# Interface substitutions in a minibinder against a DUF2171 protein

The target was a DUF2171 domain-containing protein from Lichenihabitantaceae. Its site comprised a helix bearing hydrophobic and acidic side chains, the N-terminus and nearby loops.

Target sequence: MFESRIIEESGRTLTVANDDGDRFTFEFPTAHVVDIRLAGPPIWKSGTEPDVAAIWIDDARHVATQAARDRGWLPHAS

Starting binder sequence: SMMETIKKEEEVMREVLKKIKDEEDARRIREAVERGKRGEHTAEDLLFLKDLADREKDEDVKGNLFMLIRLMKRIRDMARAQ

Predicted complex (target, then binder):
């Protein structure tokens, strides 16, 4: 199955990698901010076309959000 | 295997369809998944599923929509590797 998983954690950042080798690093700036954001542009190893890039960013964001909730960095979904 | 991935895609689709109330959305999901079983989904199919997932408030449904996207990607990758 195509998978996206956490491969690196540094401070309050999480790096997600998918099975194509693309990398997405998300940051969680403070304990009081529930906002998640990309720490920089994705590292693409796949031939992802620009018109579908948002799909894989959002997939990775979902993985990172769940991992942050498990770590207590974000509140659980309402 | 590809067959197992296709079966999983159908199972996940059925779980999603239990919760989707909009009939047009349900039909588009079925059509996207049918194309996905053949490795023939379009970029528009994936964007539609992503947009549904992004606005979905039920975390189980949201997770299952992203799972469909991953399974469709996997089926196409396996078909192209042959």

The 82-residue binder used helices 3 and 4 to meet the surface around target I55, W56, D58 and D59. All structures and outcomes reported here were predicted computationally and remain unverified by experiment. Residues belong to the binder unless assigned to the target, and the starting design was the first lead.

## 1. L46I/K50F/D54E

In helix 3, L46 touched target I55, K50 lay across target A54 and I55 and paired with target D58, and D54 sat beside that same acid. The mutant scored far below the starting design. It could not be placed reliably, perhaps because phenylalanine offered target D58 no polar partner while glutamate preserved the repulsion.

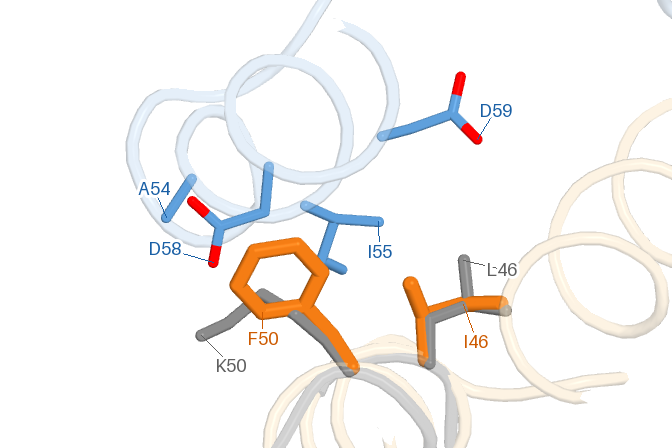
K50F and L46I are overlaid on the lead's pose near target A54, I55, D58 and D59, with old side chains gray, new ones orange and target residues blue. Throughout, dashed lines are the polar contacts of just the one model drawn; the text counts only contacts that most of the models share.

## 2. D54E/E59D/D77S

D54 and D77 faced like charges, target D58 and D20 respectively, while E59 in helix 4 formed a salt bridge with target R69. Predicted binding was greatly reduced, and no dependable complex emerged. The shorter acid at position 59 may have fallen short of its partner.

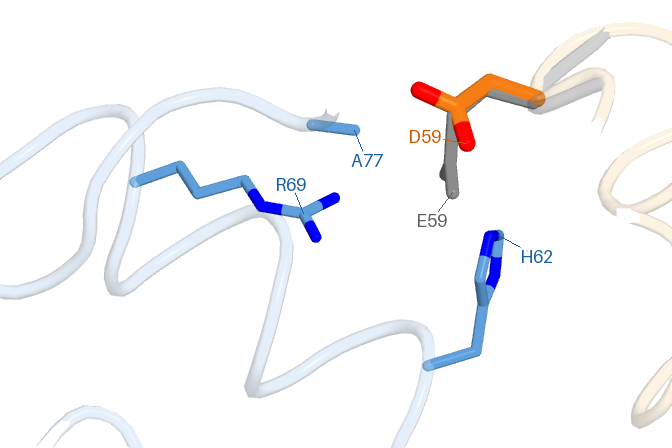
E59D is overlaid on the lead's pose near target H62, R69 and A77.

## 3. K50E/K73R

Both lysines formed salt bridges, K50 with target D58 and K73 with target D20, and K73 also rested against target F2 and W56. This pair underperformed badly in silico, leaving the binder's position uncertain. Glutamate probably added repulsion, and arginine's broad tip may have fitted poorly beside the aromatic rings.

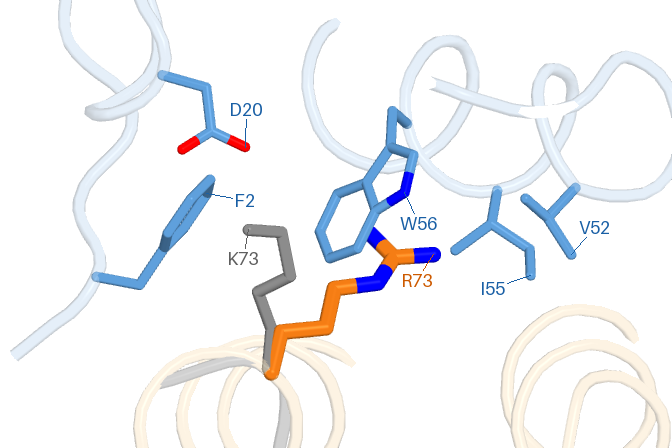
K73R is overlaid on the lead's pose near target F2, D20 and W56.

## 4. A43N/I75Q

A43 in helix 3 only grazed target D51 and V52, and I75 in helix 4 had no persistent target contact. Predicted binding improved, and this mutant became the current lead. N43 hydrogen-bonded to target E49 and leaned on target V52, although I69 lost contact with target I55. Because Q75 remained unengaged, the added reach and polarity of N43 were the likelier explanation, though neither substitution was tested alone.

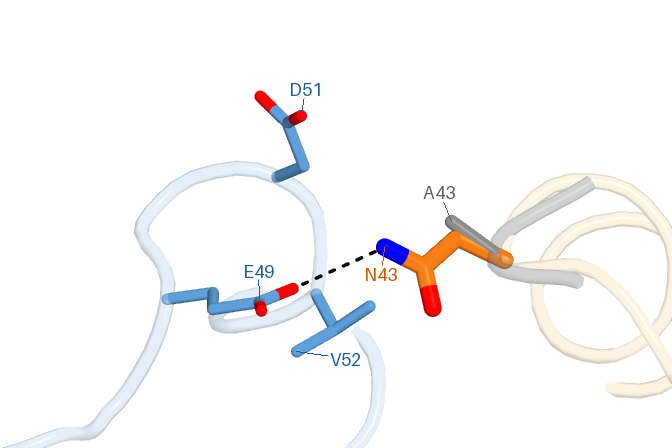
A43N is shown with target E49, D51 and V52.

## 5. F66A/K73R

F66, central in helix 4, covered target D58, D59 and H62, while K73 reached target F2, W56 and D20. The substitutions were predicted to weaken binding sharply, and the docking was unreliable. Alanine presumably removed a broad packing surface, although K73R could also have contributed.

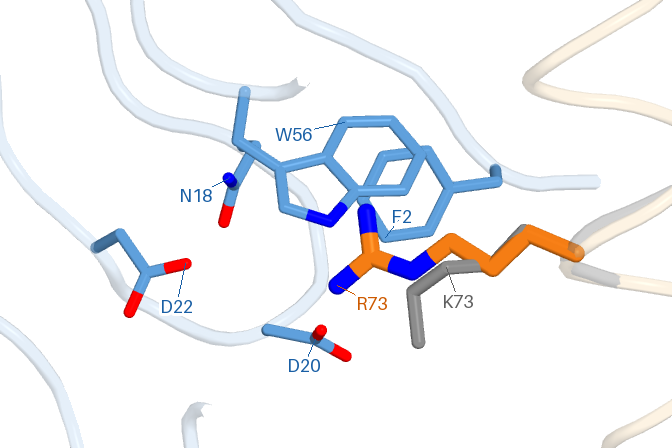
K73R is superimposed on the lead's pose beside target F2, N18, D20 and W56.

## 6. K50V/K73Y/R74V

K50 and K73 paired with target D58 and D20, and R74 touched target M1 in the current lead. The mutant scored far lower, with no trustworthy interface. Removing three positive charges while retaining the binder's acids plausibly worsened its match to an acidic site.

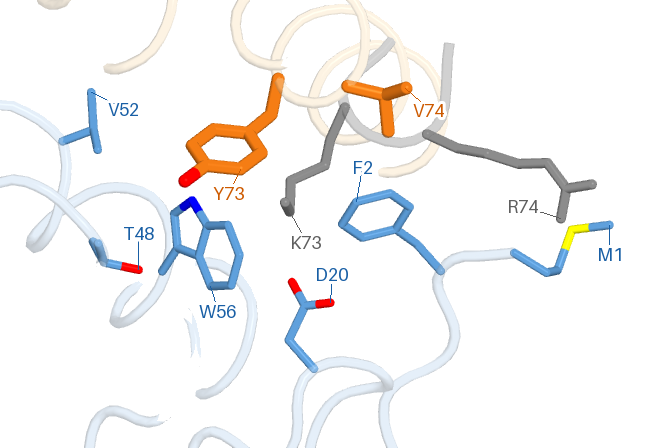
K73Y and R74V are shown with target M1, F2, D20 and W56.

## 7. E59Q/F66D/R74E

Along helix 4, E59 met target R69 and A77, F66 lay over target D58, D59 and H62, and R74 contacted target M1. A large reduction in predicted binding followed. Contacts could not be assigned, but an aspartate at position 66 would probably repel the target's acids, and glutamine could not preserve the salt bridge at position 59.

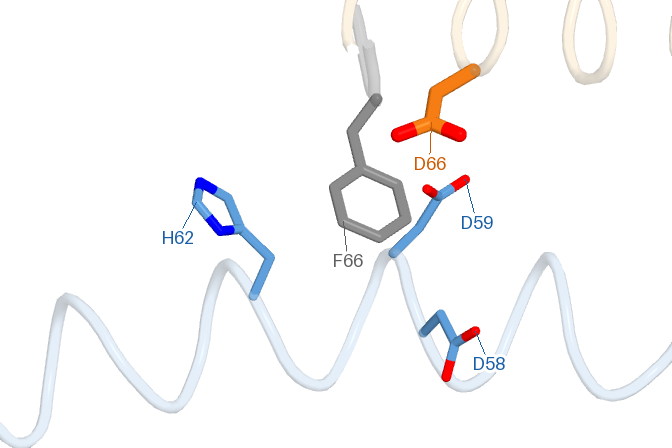
F66D is shown with target D58, D59 and H62.

## 8. F66N/R70L/R74W

R70 formed a salt bridge with target D59 and touched target F2, between F66 on the target helix and R74 on target M1. This combination greatly underperformed the current lead in silico and had no well-defined placement. Losing both the ring at position 66 and the neighbouring charge pair likely undermined the centre of the interface.

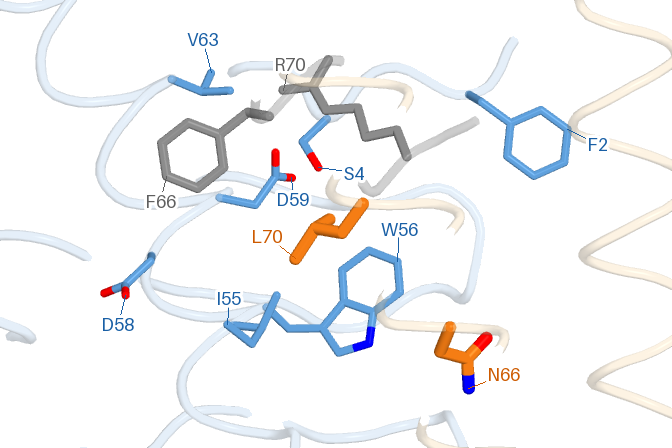
R70L and F66N are shown with target F2, W56, D58 and D59.

## 9. L47E/F66R/K73R

L47 in helix 3 rested on target I55, F66 on target D58, D59 and H62, and K73 on target F2 and W56. Predicted binding fell steeply, and the arrangement was unresolved. Charged replacements for L47 and F66 may have sacrificed nonpolar packing, although the recurring K73R confounded that reading.

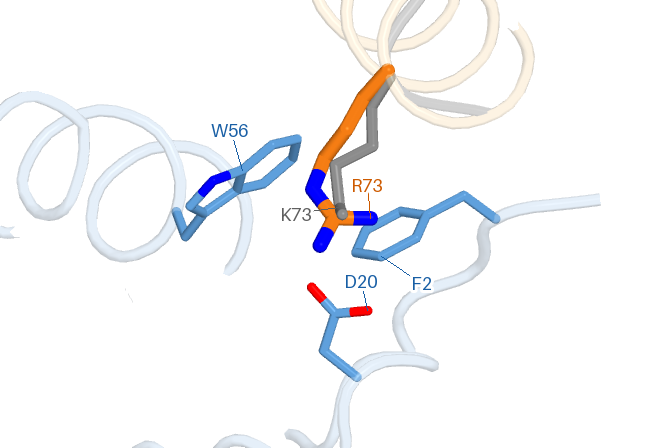
K73R is laid onto the lead's pose alongside target F2, D20 and W56.

## 10. L47I/K62R/R74K

L47, K62 and R74 contacted target I55, H62 and M1, respectively. Despite its conservative chemistry, the mutant scored far below the current lead. I47 touched target V52 instead, R62 had no stable partner, and K74 retained target M1. I69 regained target I55, but D54 and E59 lost their packing against target D58 and A77. Side-chain shape therefore seemed to matter even where charge was preserved.

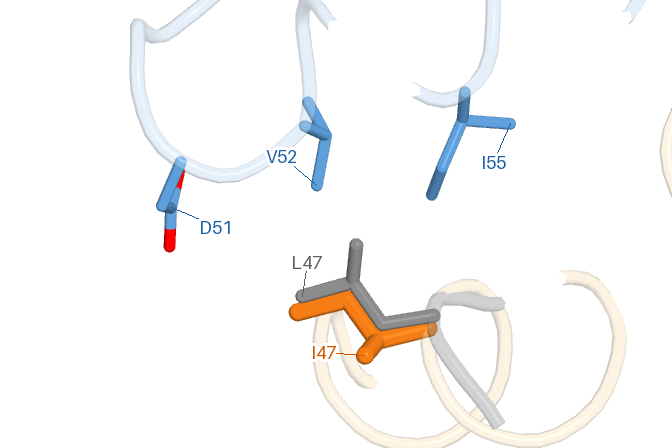
L47I is shown with target D51, V52 and I55.

## 11. K50N/D54V/R74M

Target D58 lay near both the attractive K50 and the repulsive D54, while R74 touched target M1. The mutant outperformed the current lead in silico and replaced it, retaining A43N/I75Q. N50 hydrogen-bonded to target D58 and kept contact with target I55, and V54 sat against the acid without a competing charge. M74 reached both target M1 and F2, and R70 gained target M1. A neutral hydrogen bond may have sufficed once the repulsion was gone, and flexible, nonpolar methionine probably suited the hydrophobic N-terminus. Their individual contributions were not separated.

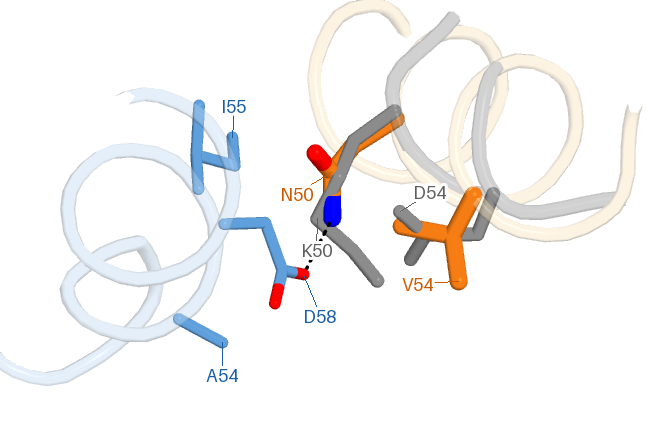
K50N and D54V are shown with target A54, I55 and D58.

## 12. L47Q/F66Y/L71M

L47 met target I55, F66 covered target D58, D59 and H62, and L71 touched target M1. Predicted binding was reduced. Y66 and M71 kept their partners, whereas Q47 left target I55 for a hydrogen bond to the backbone of target D51, a residue N43 also engaged. R70 lost target M1 and M74 lost target F2, suggesting that the added polar bonds did not compensate for lost packing.

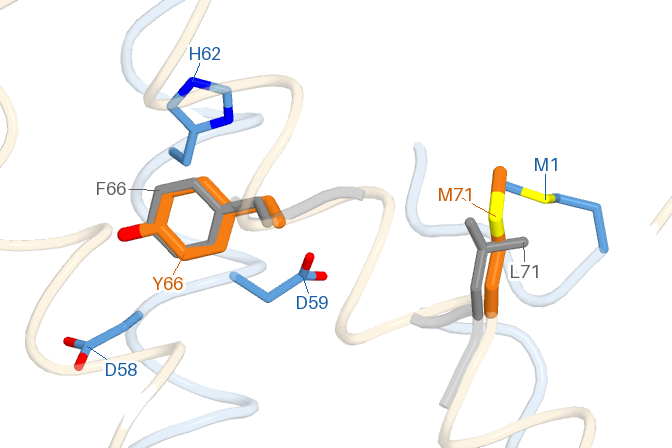
F66Y and L71M are shown with target M1, D58, D59 and H62.

## 13. L47F/M67L/M74K

L47 lay against target I55, M67 against target M1, and M74 against target M1 and F2. The mutant scored below the current lead. F47 spanned target V52 and I55, L46 gained target I55, and L67 retained target M1. However, K74 missed target F2 and R70 lost target M1, so poorer coverage of the N-terminus may have outweighed the gains in helix 3.

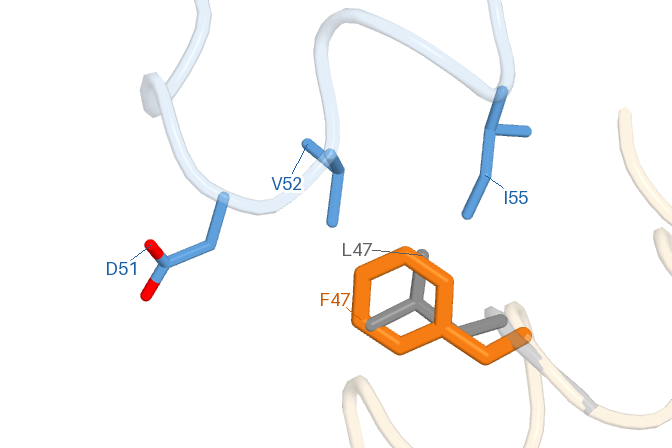
L47F is shown with target D51, V52 and I55.

## 14. V54N/F66H/R70D

V54 and F66 both touched target D58, while R70 paired with target D59 and contacted target M1 and F2. These substitutions were predicted to weaken binding greatly, and no credible geometry was obtained. Charge reversal opposite target D59 was a likely cause, possibly compounded by greater polarity at positions 54 and 66.

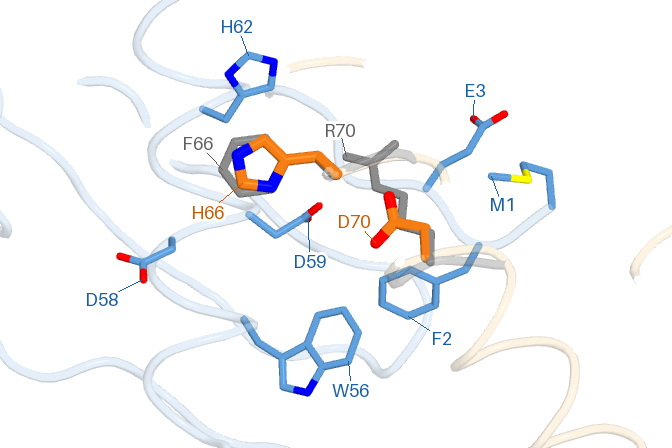
R70D and F66H are overlaid on the lead's pose near target M1, F2, D58, D59 and H62.

## 15. N43W/K73I

N43 hydrogen-bonded to target E49, and K73 formed its salt bridge with target D20. In silico, the mutant underperformed by a wide margin, with an uncertain binding mode. Bulky tryptophan may have disrupted the loop contact, while isoleucine lacked lysine's reach and charge.

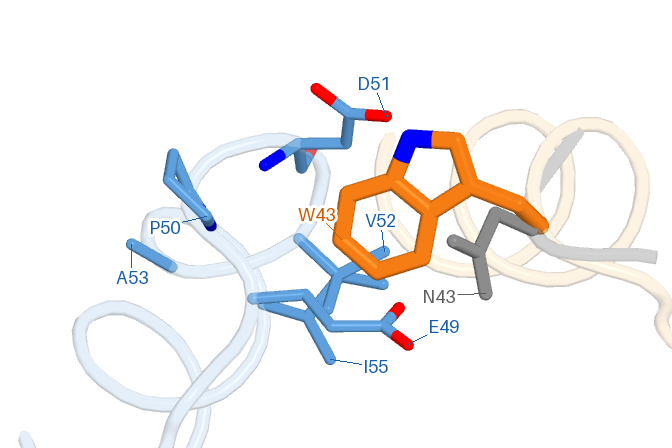
N43W is overlaid on the lead's pose near target E49, P50, D51 and V52.

## 16. L47N/R70Y

L47 contacted target I55, and R70 engaged target M1, F2 and D59. Predicted binding was much reduced, and the binder could not be positioned with certainty. Asparagine probably matched target I55 poorly, and tyrosine could not replace the salt bridge.

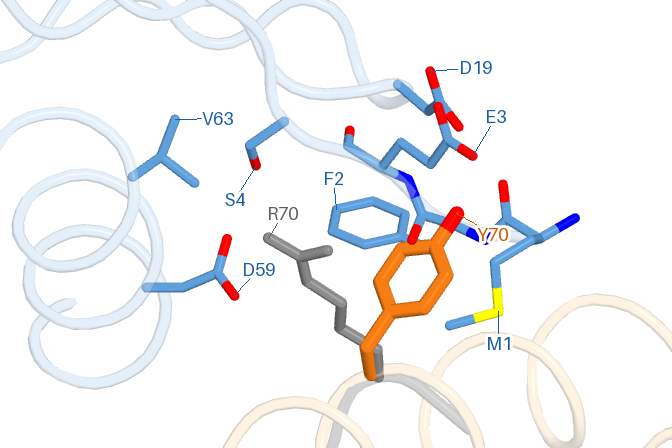
R70Y is overlaid on the lead's pose near target M1, F2, D59 and V63.

## The final design and the target's preferences

Mutant 11, carrying A43N/K50N/D54V/R74M/I75Q, was the best overall. It scored far above the starting design, and its interface was predicted with confidence.

Final binder sequence: SMMETIKKEEEVMREVLKKIKDEEDARRIREAVERGKRGEHTNEDLLFLNDLAVREKDEDVKGNLFMLIRLMKMQRDMARAQ

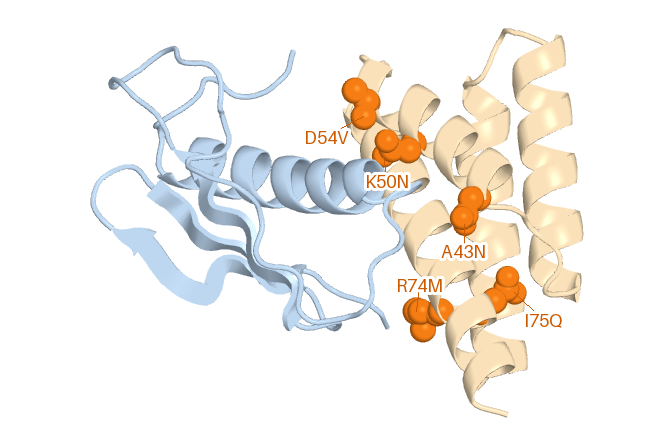
The final complex is shown with the target pale blue, the binder pale orange and side chains differing from the start as orange spheres.

Because every mutant combined substitutions, preferences at single positions remained inferences. In helix 4, the predictions favoured phenylalanine at 66 against the target helix, with R70 and K73 pairing with target D59 and D20 while touching nearby aromatic rings. Nonpolar M67, L71 and M74 covered the target's N-terminus, K62 met target H62, and E59 engaged target Q66 and R69. In helix 3, they favoured asparagines at 43 and 50 to hydrogen-bond with target E49 and D58, leucine at 47 against target I55, and uncharged valine at 54.

The predictions disfavoured combinations that placed new acids opposite target D58 or D59, replaced F66, R70 or K73, or traded packing on target I55 and F2 for more polar side chains.